Engineer: The target is a bacterial EthD family reductase, or possibly one domain of it: SGAEPTIVLNVLYNEPSDPDAFERYYAETHLPLVDKIAGISRAVLTKGLPGPDGSKPPFYRTAQIFFADAAQMAASMGSPEGAAA

The starting nanobody, numbered sequentially along the chain, is: QVQLVESGGGPVEAGGSLRLSCAASGRTSSIELLAWFRQAPGKEREFLSVLIVEGNTISIADSVKGRFTMSRDPAKITVYLQMNGLKPEDTAVYYCAATKFELEDAPESELWYFDWGQGTQVTVSS

Co-folded model of the target and the binder:
Amino acid sequence: SGAEPTIVLNVLYNEPSDPDAFERYYAETHLPLVDKIAGISRAVLTKGLPGPDGSKPPFYRTAQIFFADAAQMAASMGSPEGAAA
Amino acid sequence: QVQLVESGGGPVEAGGSLRLSCAASGRTSSIELLAWFRQAPGKEREFLSVLIVEGNTISIADSVKGRFTMSRDPAKITVYLQMNGLKPEDTAVYYCAATKFELEDAPESELWYFDWGQGTQVTVSS
């Protein structure tokens, strides 16, 4: 959580066919699993907004998952908790 | 894991005041948002207020602005909800909730909070 992150995993989601179903899955299934992953120093969750002209955002949702270094990211994402998410 | 314990609820007459407390323990350094919600019988949970821990910023729902105030103990992870001018419609179970995720959308939705207290009952008689 210092001023400068070392490693960031960017997760990008395209627009789903059923956004309401995706939001339920994301909040009720996906995020609880992410919450159990050890070694995440910071997690920032975004939802894309339409542009001022009504244009679609380039991604429906993104997540930025921060780790201290590459070794920590590999350990976290390779753990049972990381694989489940 | 983070454990949250609410206290300070109870019966109170209309027009009265109560101060609720939420004590956090466990992995409290991971908390990014700490919020108060309430749930009246037969209704959905209602957002009341949120503390953004890193910036020490407080936001309060319009429905209770002017009557309810959120604050924190600077020495520990304890937050308070001061409720003044209580009305019978404030009768509800009041919950403290926490999340470790930084949310750039809708911190008012209960879906983003994964650690919840058991709640404390507030009953306002006329």

Where do they meet?

Analyst: All structures and binding effects here come from computation, with nothing measured. The binder's CDR3 lies across a helix and a strand of the target. Its Phe101, Trp112 and Phe114 surround target Leu31, while the backbone of Glu102 and Glu104 pairs with the strand at target Ala43 and Leu45. Binder Lys100, Glu102 and Asp105 form salt bridges with target Asp35, Arg42 and Arg61, respectively.

Engineer: What does F101W/L111Y do, with both swaps in CDR3?

Analyst: It is predicted to weaken binding, so the starting design remains the parent sequence. Binder Phe101 fits against target Leu31, Val34, Asp35, Ala43 and Leu45, and binder Leu111 rests on target Ala27. With both enlarged, the nanobody has no reliable placement. Crowding is plausible, but either swap could be responsible.

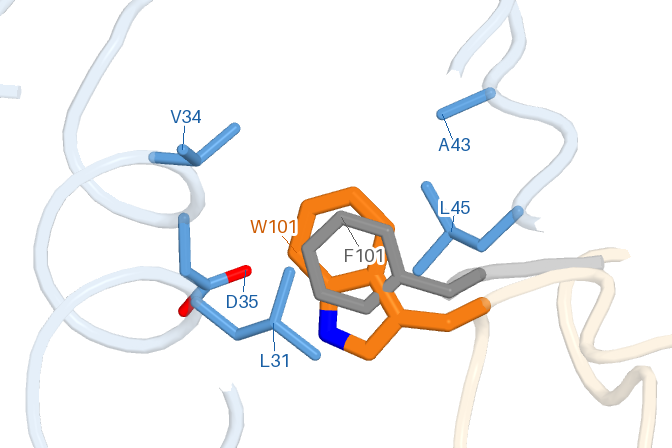
F101W beside target Leu31, Val34, Asp35, Ala43 and Leu45, with the old side chain gray, the new one orange and target residues blue. Only one of the repeated predictions is pictured each time, with dashes for its possible hydrogen bonds; the text follows the consensus of the predictions, so the two can differ.

Engineer: What about E54R in CDR2 with L103V in CDR3?

Analyst: E54R/L103V is expected to be a much stronger binder and becomes the parent sequence. Binder Glu54 has no lasting target contact, whereas Arg54 lies against target Arg42, which loses its packing with binder Glu102. Arginines can stack despite their like charges, which may apply here. Binder Val103 only grazes target Leu45, where leucine makes fuller contact. These contacts don't readily explain so large a gain.

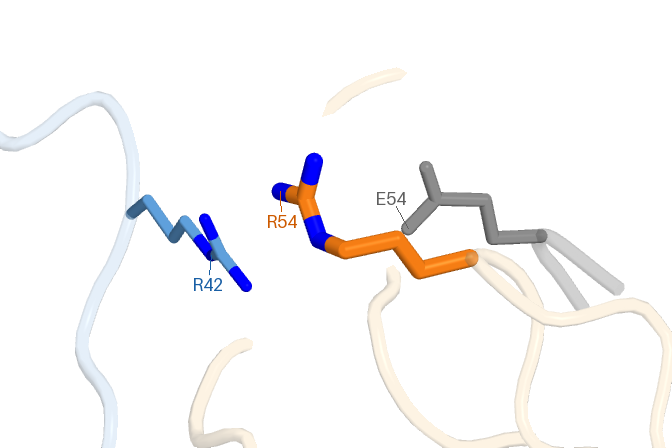
E54R shown with target Arg42.

Engineer: And R54H/F101N?

Analyst: It comes out far behind in the prediction. The parent sequence has binder Arg54 against target Arg42 and Phe101 on the nonpolar patch between helix and strand; the variant's position is uncertain. Small, polar asparagine probably covers that patch poorly, though histidine may contribute to the loss.

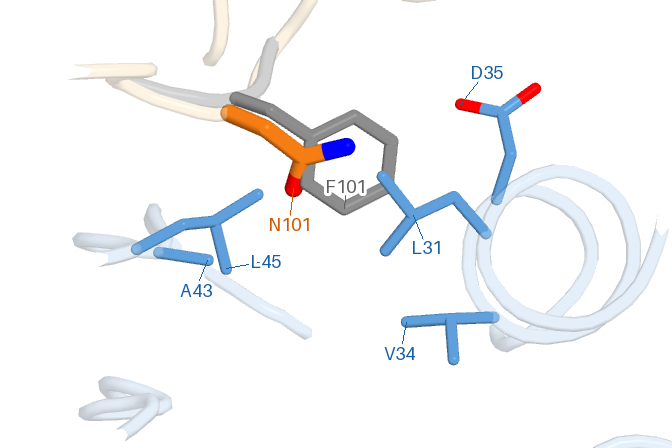
F101N amid target Leu31, Val34, Asp35, Ala43 and Leu45.

Engineer: How does F101I/L111Y fare?

Analyst: The modelled interface deteriorates sharply, with no dependable arrangement replacing the old contacts. Isoleucine is hydrophobic, but its branched shape may not cover target Leu31 and Leu45 as a flat ring does. Tyrosine also replaces binder Leu111 beside target Ala27 and Glu28 again, so the cause stays ambiguous.

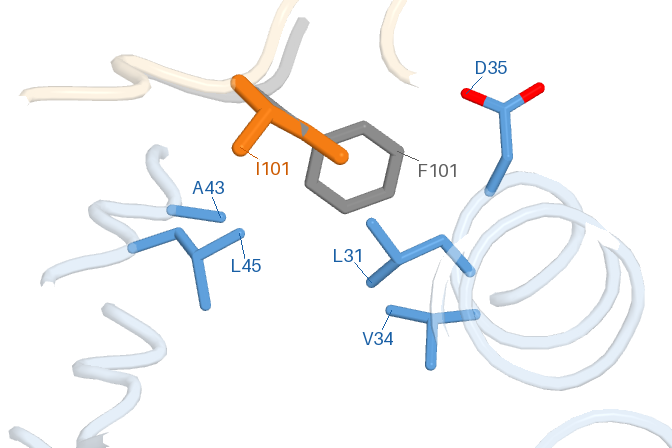
F101I with target Leu31, Val34, Asp35, Ala43 and Leu45.

Engineer: What happens with F101Y/L111N?

Analyst: This is expected to be a weaker binder. Binder Tyr101 keeps most of the ring's contacts and hydrogen bonds to target Asp35, but loses Val34. Binder Lys100 gives up its packing and hydrogen bond with Asp35, so the hydroxyl may simply displace an existing interaction. Binder Asn111 touches target Ala27 but no longer Glu28, while Trp112 gains contact with target Leu45.

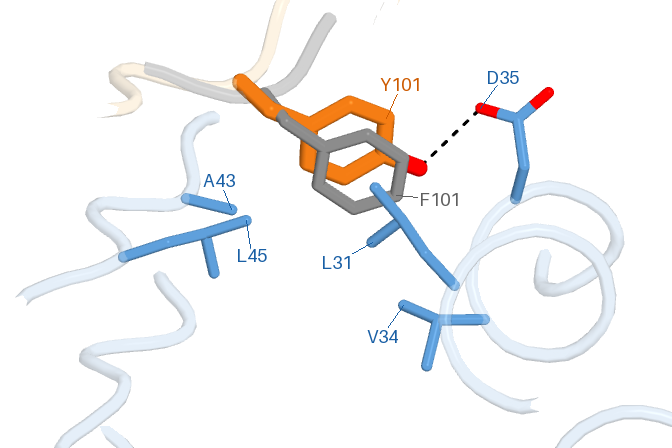
F101Y against target Leu31, Val34, Asp35, Ala43 and Leu45.

Engineer: Suppose the tyrosine comes with another CDR3 swap, as F101Y/D105L?

Analyst: That is predicted to weaken binding greatly, and the complex cannot be placed with confidence. Binder Asp105 touches target Lys47 and pairs with Arg61, although it also sits near negative Glu23. Leucine cannot make that salt bridge. Since Tyr101 keeps a defined fit in the previous step, suspicion falls on Leu105 or the combination.

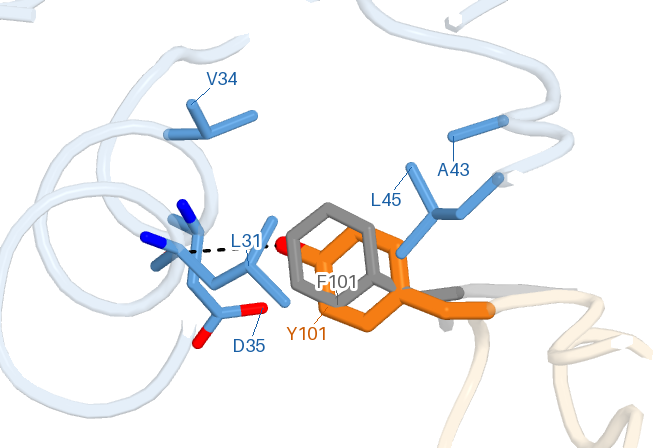
F101Y among target Leu31, Val34, Asp35, Ala43 and Leu45.

Engineer: Where does R54S/K100R land?

Analyst: About level in the prediction, and the parent sequence stays. Binder Ser54 loses the contact with target Arg42. In CDR3, Arg100 still touches target Asp35, but trades lysine's salt bridge and hydrogen bond there for packing and a hydrogen bond to the backbone at target Ile40. Either both swaps matter little or they offset each other.

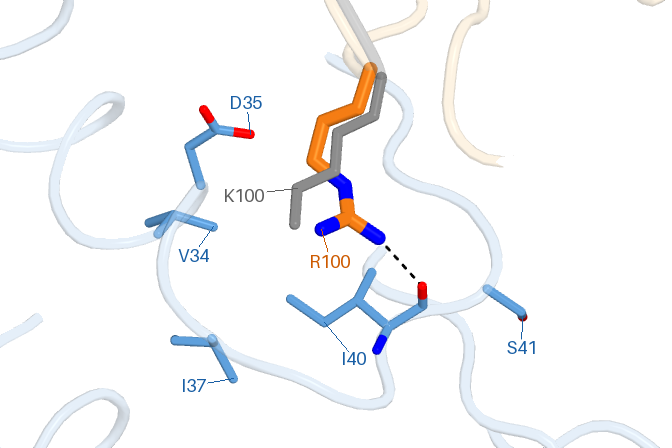
K100R near target Val34, Asp35, Ile37, Ile40 and Ser41.

Engineer: What is the result of R54L/F114M?

Analyst: It is expected to be a far weaker binder. Binder Leu54 hardly reaches target Arg42. In CDR3, Met114 meets the same target residues as phenylalanine: Leu31, Pro32 and Asp35. A flexible chain may cover that helix face less well than a rigid ring, but the contacts alone don't account for the size of the drop.

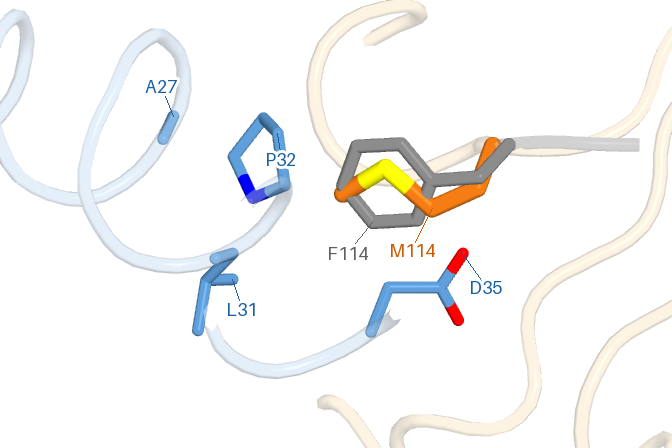
F114M alongside target Ala27, Leu31, Pro32 and Asp35.

Engineer: And R54G/D105L?

Analyst: The modelled interface deteriorates badly, leaving no trustworthy placement. Glycine removes the binder side chain that meets target Arg42, and leucine removes the negative charge facing target Lys47 and Arg61. Both variants with Leu105 lose their defined fit, suggesting that it suits this charged spot poorly, though it is never tested alone.

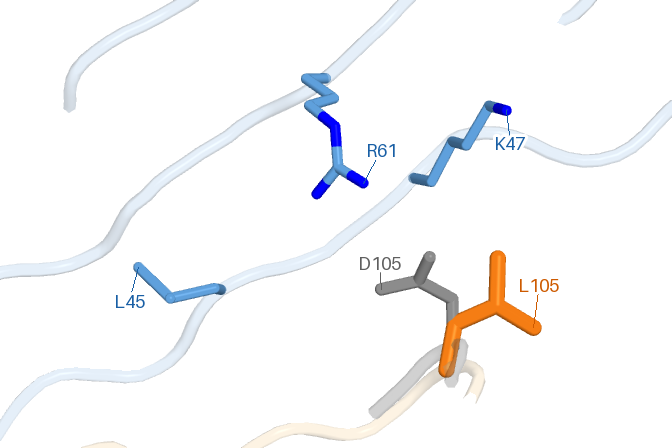
D105L with target Leu45, Lys47 and Arg61.

Engineer: How about T57S in CDR2 with K100M in CDR3?

Analyst: T57S/K100M is predicted to strengthen binding, and both swaps enter the parent sequence. Binder position 57 has no consistent target contact before or after. Met100 gives up lysine's salt bridge and hydrogen bond to target Asp35, but lies against both Asp35 and Ile40. Nonpolar contact with Ile40 may be worth more than an exposed charge pair, even with binder Asp115 now near the like charge of Asp35. An indirect contribution from Ser57 remains possible.

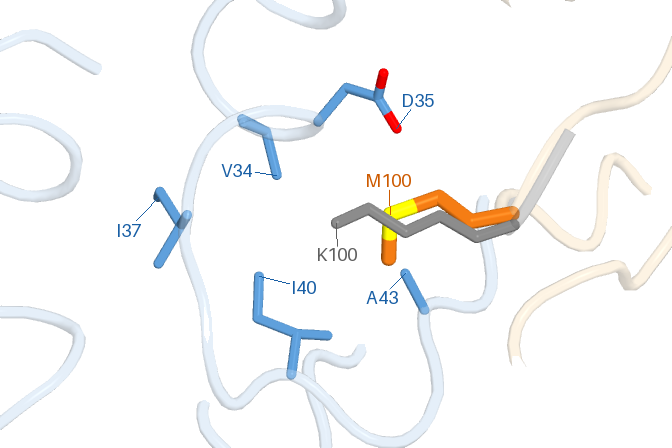
K100M beside target Val34, Asp35, Ile37, Ile40 and Ala43.

Engineer: What does R54D/E104Q give?

Analyst: It comes out behind in the prediction. Binder Asp54 forms a salt bridge with target Arg42 in place of the arginine contact, so complementary charge is evidently no guarantee. In CDR3, Gln104 keeps the backbone bond to target Leu45 and contact with Val44, but loses Thr46. Either change might be the cost.

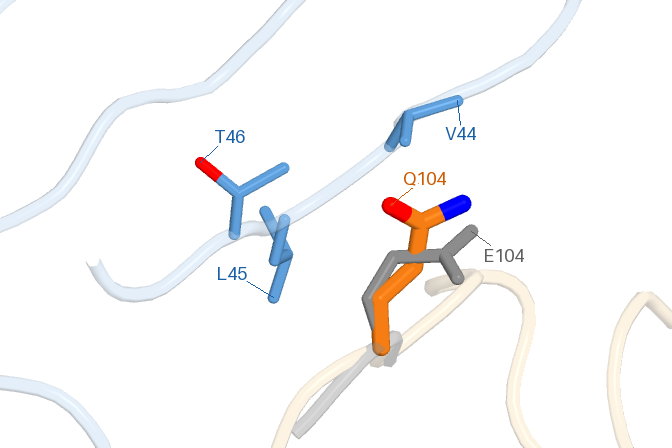
E104Q along target Val44, Leu45 and Thr46.

Engineer: And E32P in the binder's CDR1 with E102Q in CDR3?

Analyst: E32P/E102Q leaves predicted binding essentially unchanged and is not carried forward. Binder Glu32 only brushes target Arg42, and proline has no regular contact. Binder Gln102 loses the Arg42 salt bridge but retains contact with target Val44 and the backbone bonds to Ala43 and Leu45. The strand pairing probably matters more than the charge.

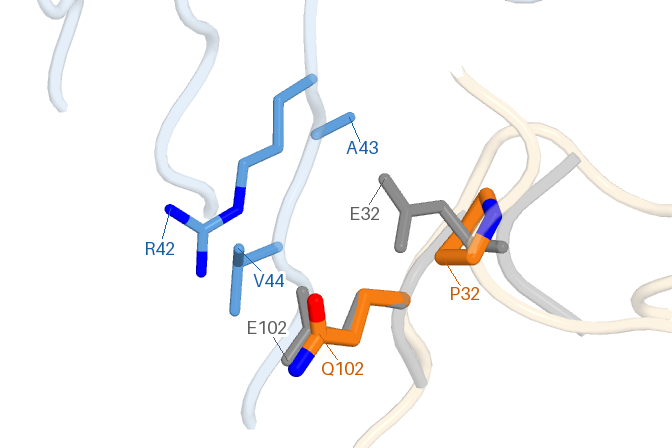
E102Q and E32P with target Arg42, Ala43 and Val44.

Engineer: What comes of R54G/L111F?

Analyst: The pair is predicted to weaken binding substantially. Binder Gly54 leaves target Arg42 behind, and Phe111 only skims target Ala27 and Glu28, whereas leucine sits against Ala27. Like the tyrosine variants, this suggests that a ring at 111 fits the helix poorly, although glycine could also be loosening CDR2.

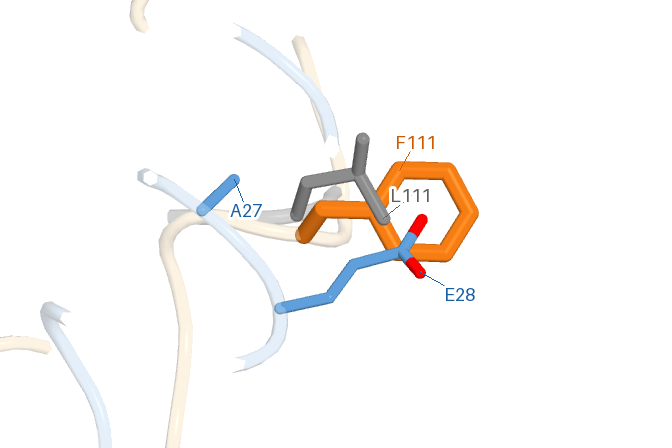
L111F next to target Ala27 and Glu28.

Engineer: How does R54Q/D105G compare?

Analyst: It falls far behind in the prediction, with no clear binding arrangement. Binder Gln54 is shorter than the arginine that meets target Arg42. Gly105 has no side chain to offer target Lys47 or Arg61, and may make CDR3 floppier. The two effects cannot be separated.

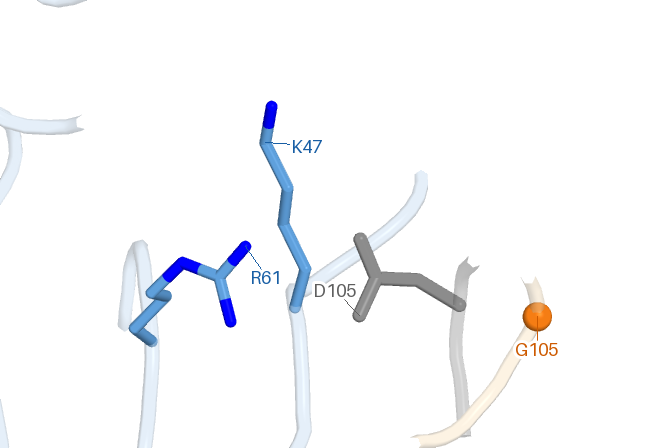
D105G shown with target Lys47 and Arg61.

Engineer: What about V103F/L111R, both in CDR3?

Analyst: The modelled interface improves, making this the parent sequence. Binder Phe103 settles against target Leu45, which valine scarcely reaches. Arg111 keeps the contact with target Ala27, and its charge may suit a helix carrying Glu23 and Glu28, though no salt bridge appears. Meanwhile, binder Glu104 loses its backbone bond to Leu45, and Asp105 loses target Lys47 and Arg61. That Arg61 salt bridge therefore seems dispensable in this design.

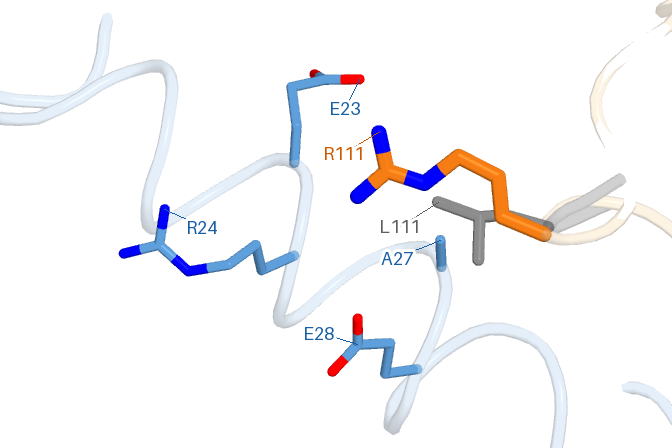
L111R near target Glu23, Arg24, Ala27 and Glu28.

Engineer: And F103V/E104V?

Analyst: Predicted binding is about the same, so the parent sequence is retained. Binder Val103 again makes only glancing contact with target Leu45. Val104 lacks glutamate's contact with target Thr46 but restores the backbone bond to Leu45, and binder Asp105 regains target Lys47 and Arg61. The loop seems to have two comparable ways of meeting this strand.

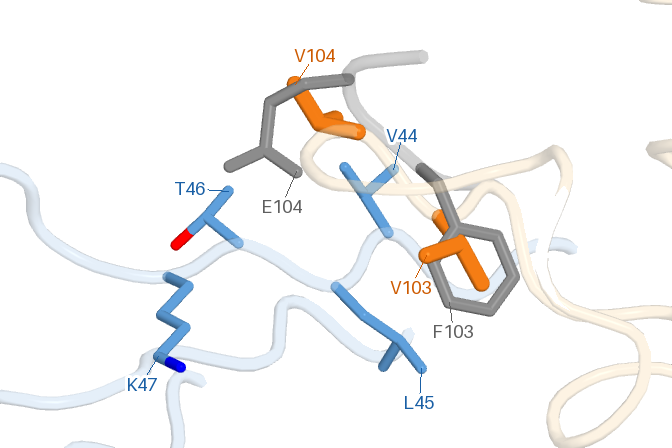
E104V and F103V along target Val44, Leu45, Thr46 and Lys47.

Engineer: Which design is best overall?

Analyst: The one carrying E54R/T57S/K100M/L103F/L111R, which is expected to be a much stronger binder than the start: QVQLVESGGGPVEAGGSLRLSCAASGRTSSIELLAWFRQAPGKEREFLSVLIVRGNSISIADSVKGRFTMSRDPAKITVYLQMNGLKPEDTAVYYCAATMFEFEDAPESERWYFDWGQGTQVTVSS

Its interface is modelled with confidence, and includes a hydrogen bond from binder Arg27 in CDR1 to the backbone of target Asp35.

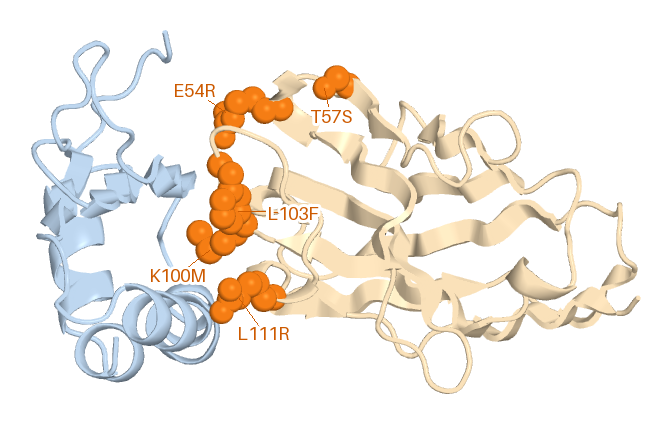
The whole final complex, with the target pale blue, the binder pale orange and side chains that differ from the start as orange spheres.

Engineer: So what does this target want from a binder?

Analyst: The predictions favor a hydrophobic core around target Leu31 and Leu45, supplied by binder Phe101, Trp112 and Phe114, together with backbone pairing from position 102 to target Ala43 and Leu45. Around that core, they favor methionine at binder 100 reaching target Ile40, arginine at 54 beside target Arg42, and arginine at 111 over target Ala27. Phenylalanine at 103 covers Leu45, though valine does about as well when paired with Val104.

They disfavor variants that replace Phe101 or Phe114, put a ring at 111, or exchange Asp105 for leucine or glycine. Because every swap comes with a partner, these preferences are inferences. Individual salt bridges appear less important than shape, since several disappear with no predicted penalty.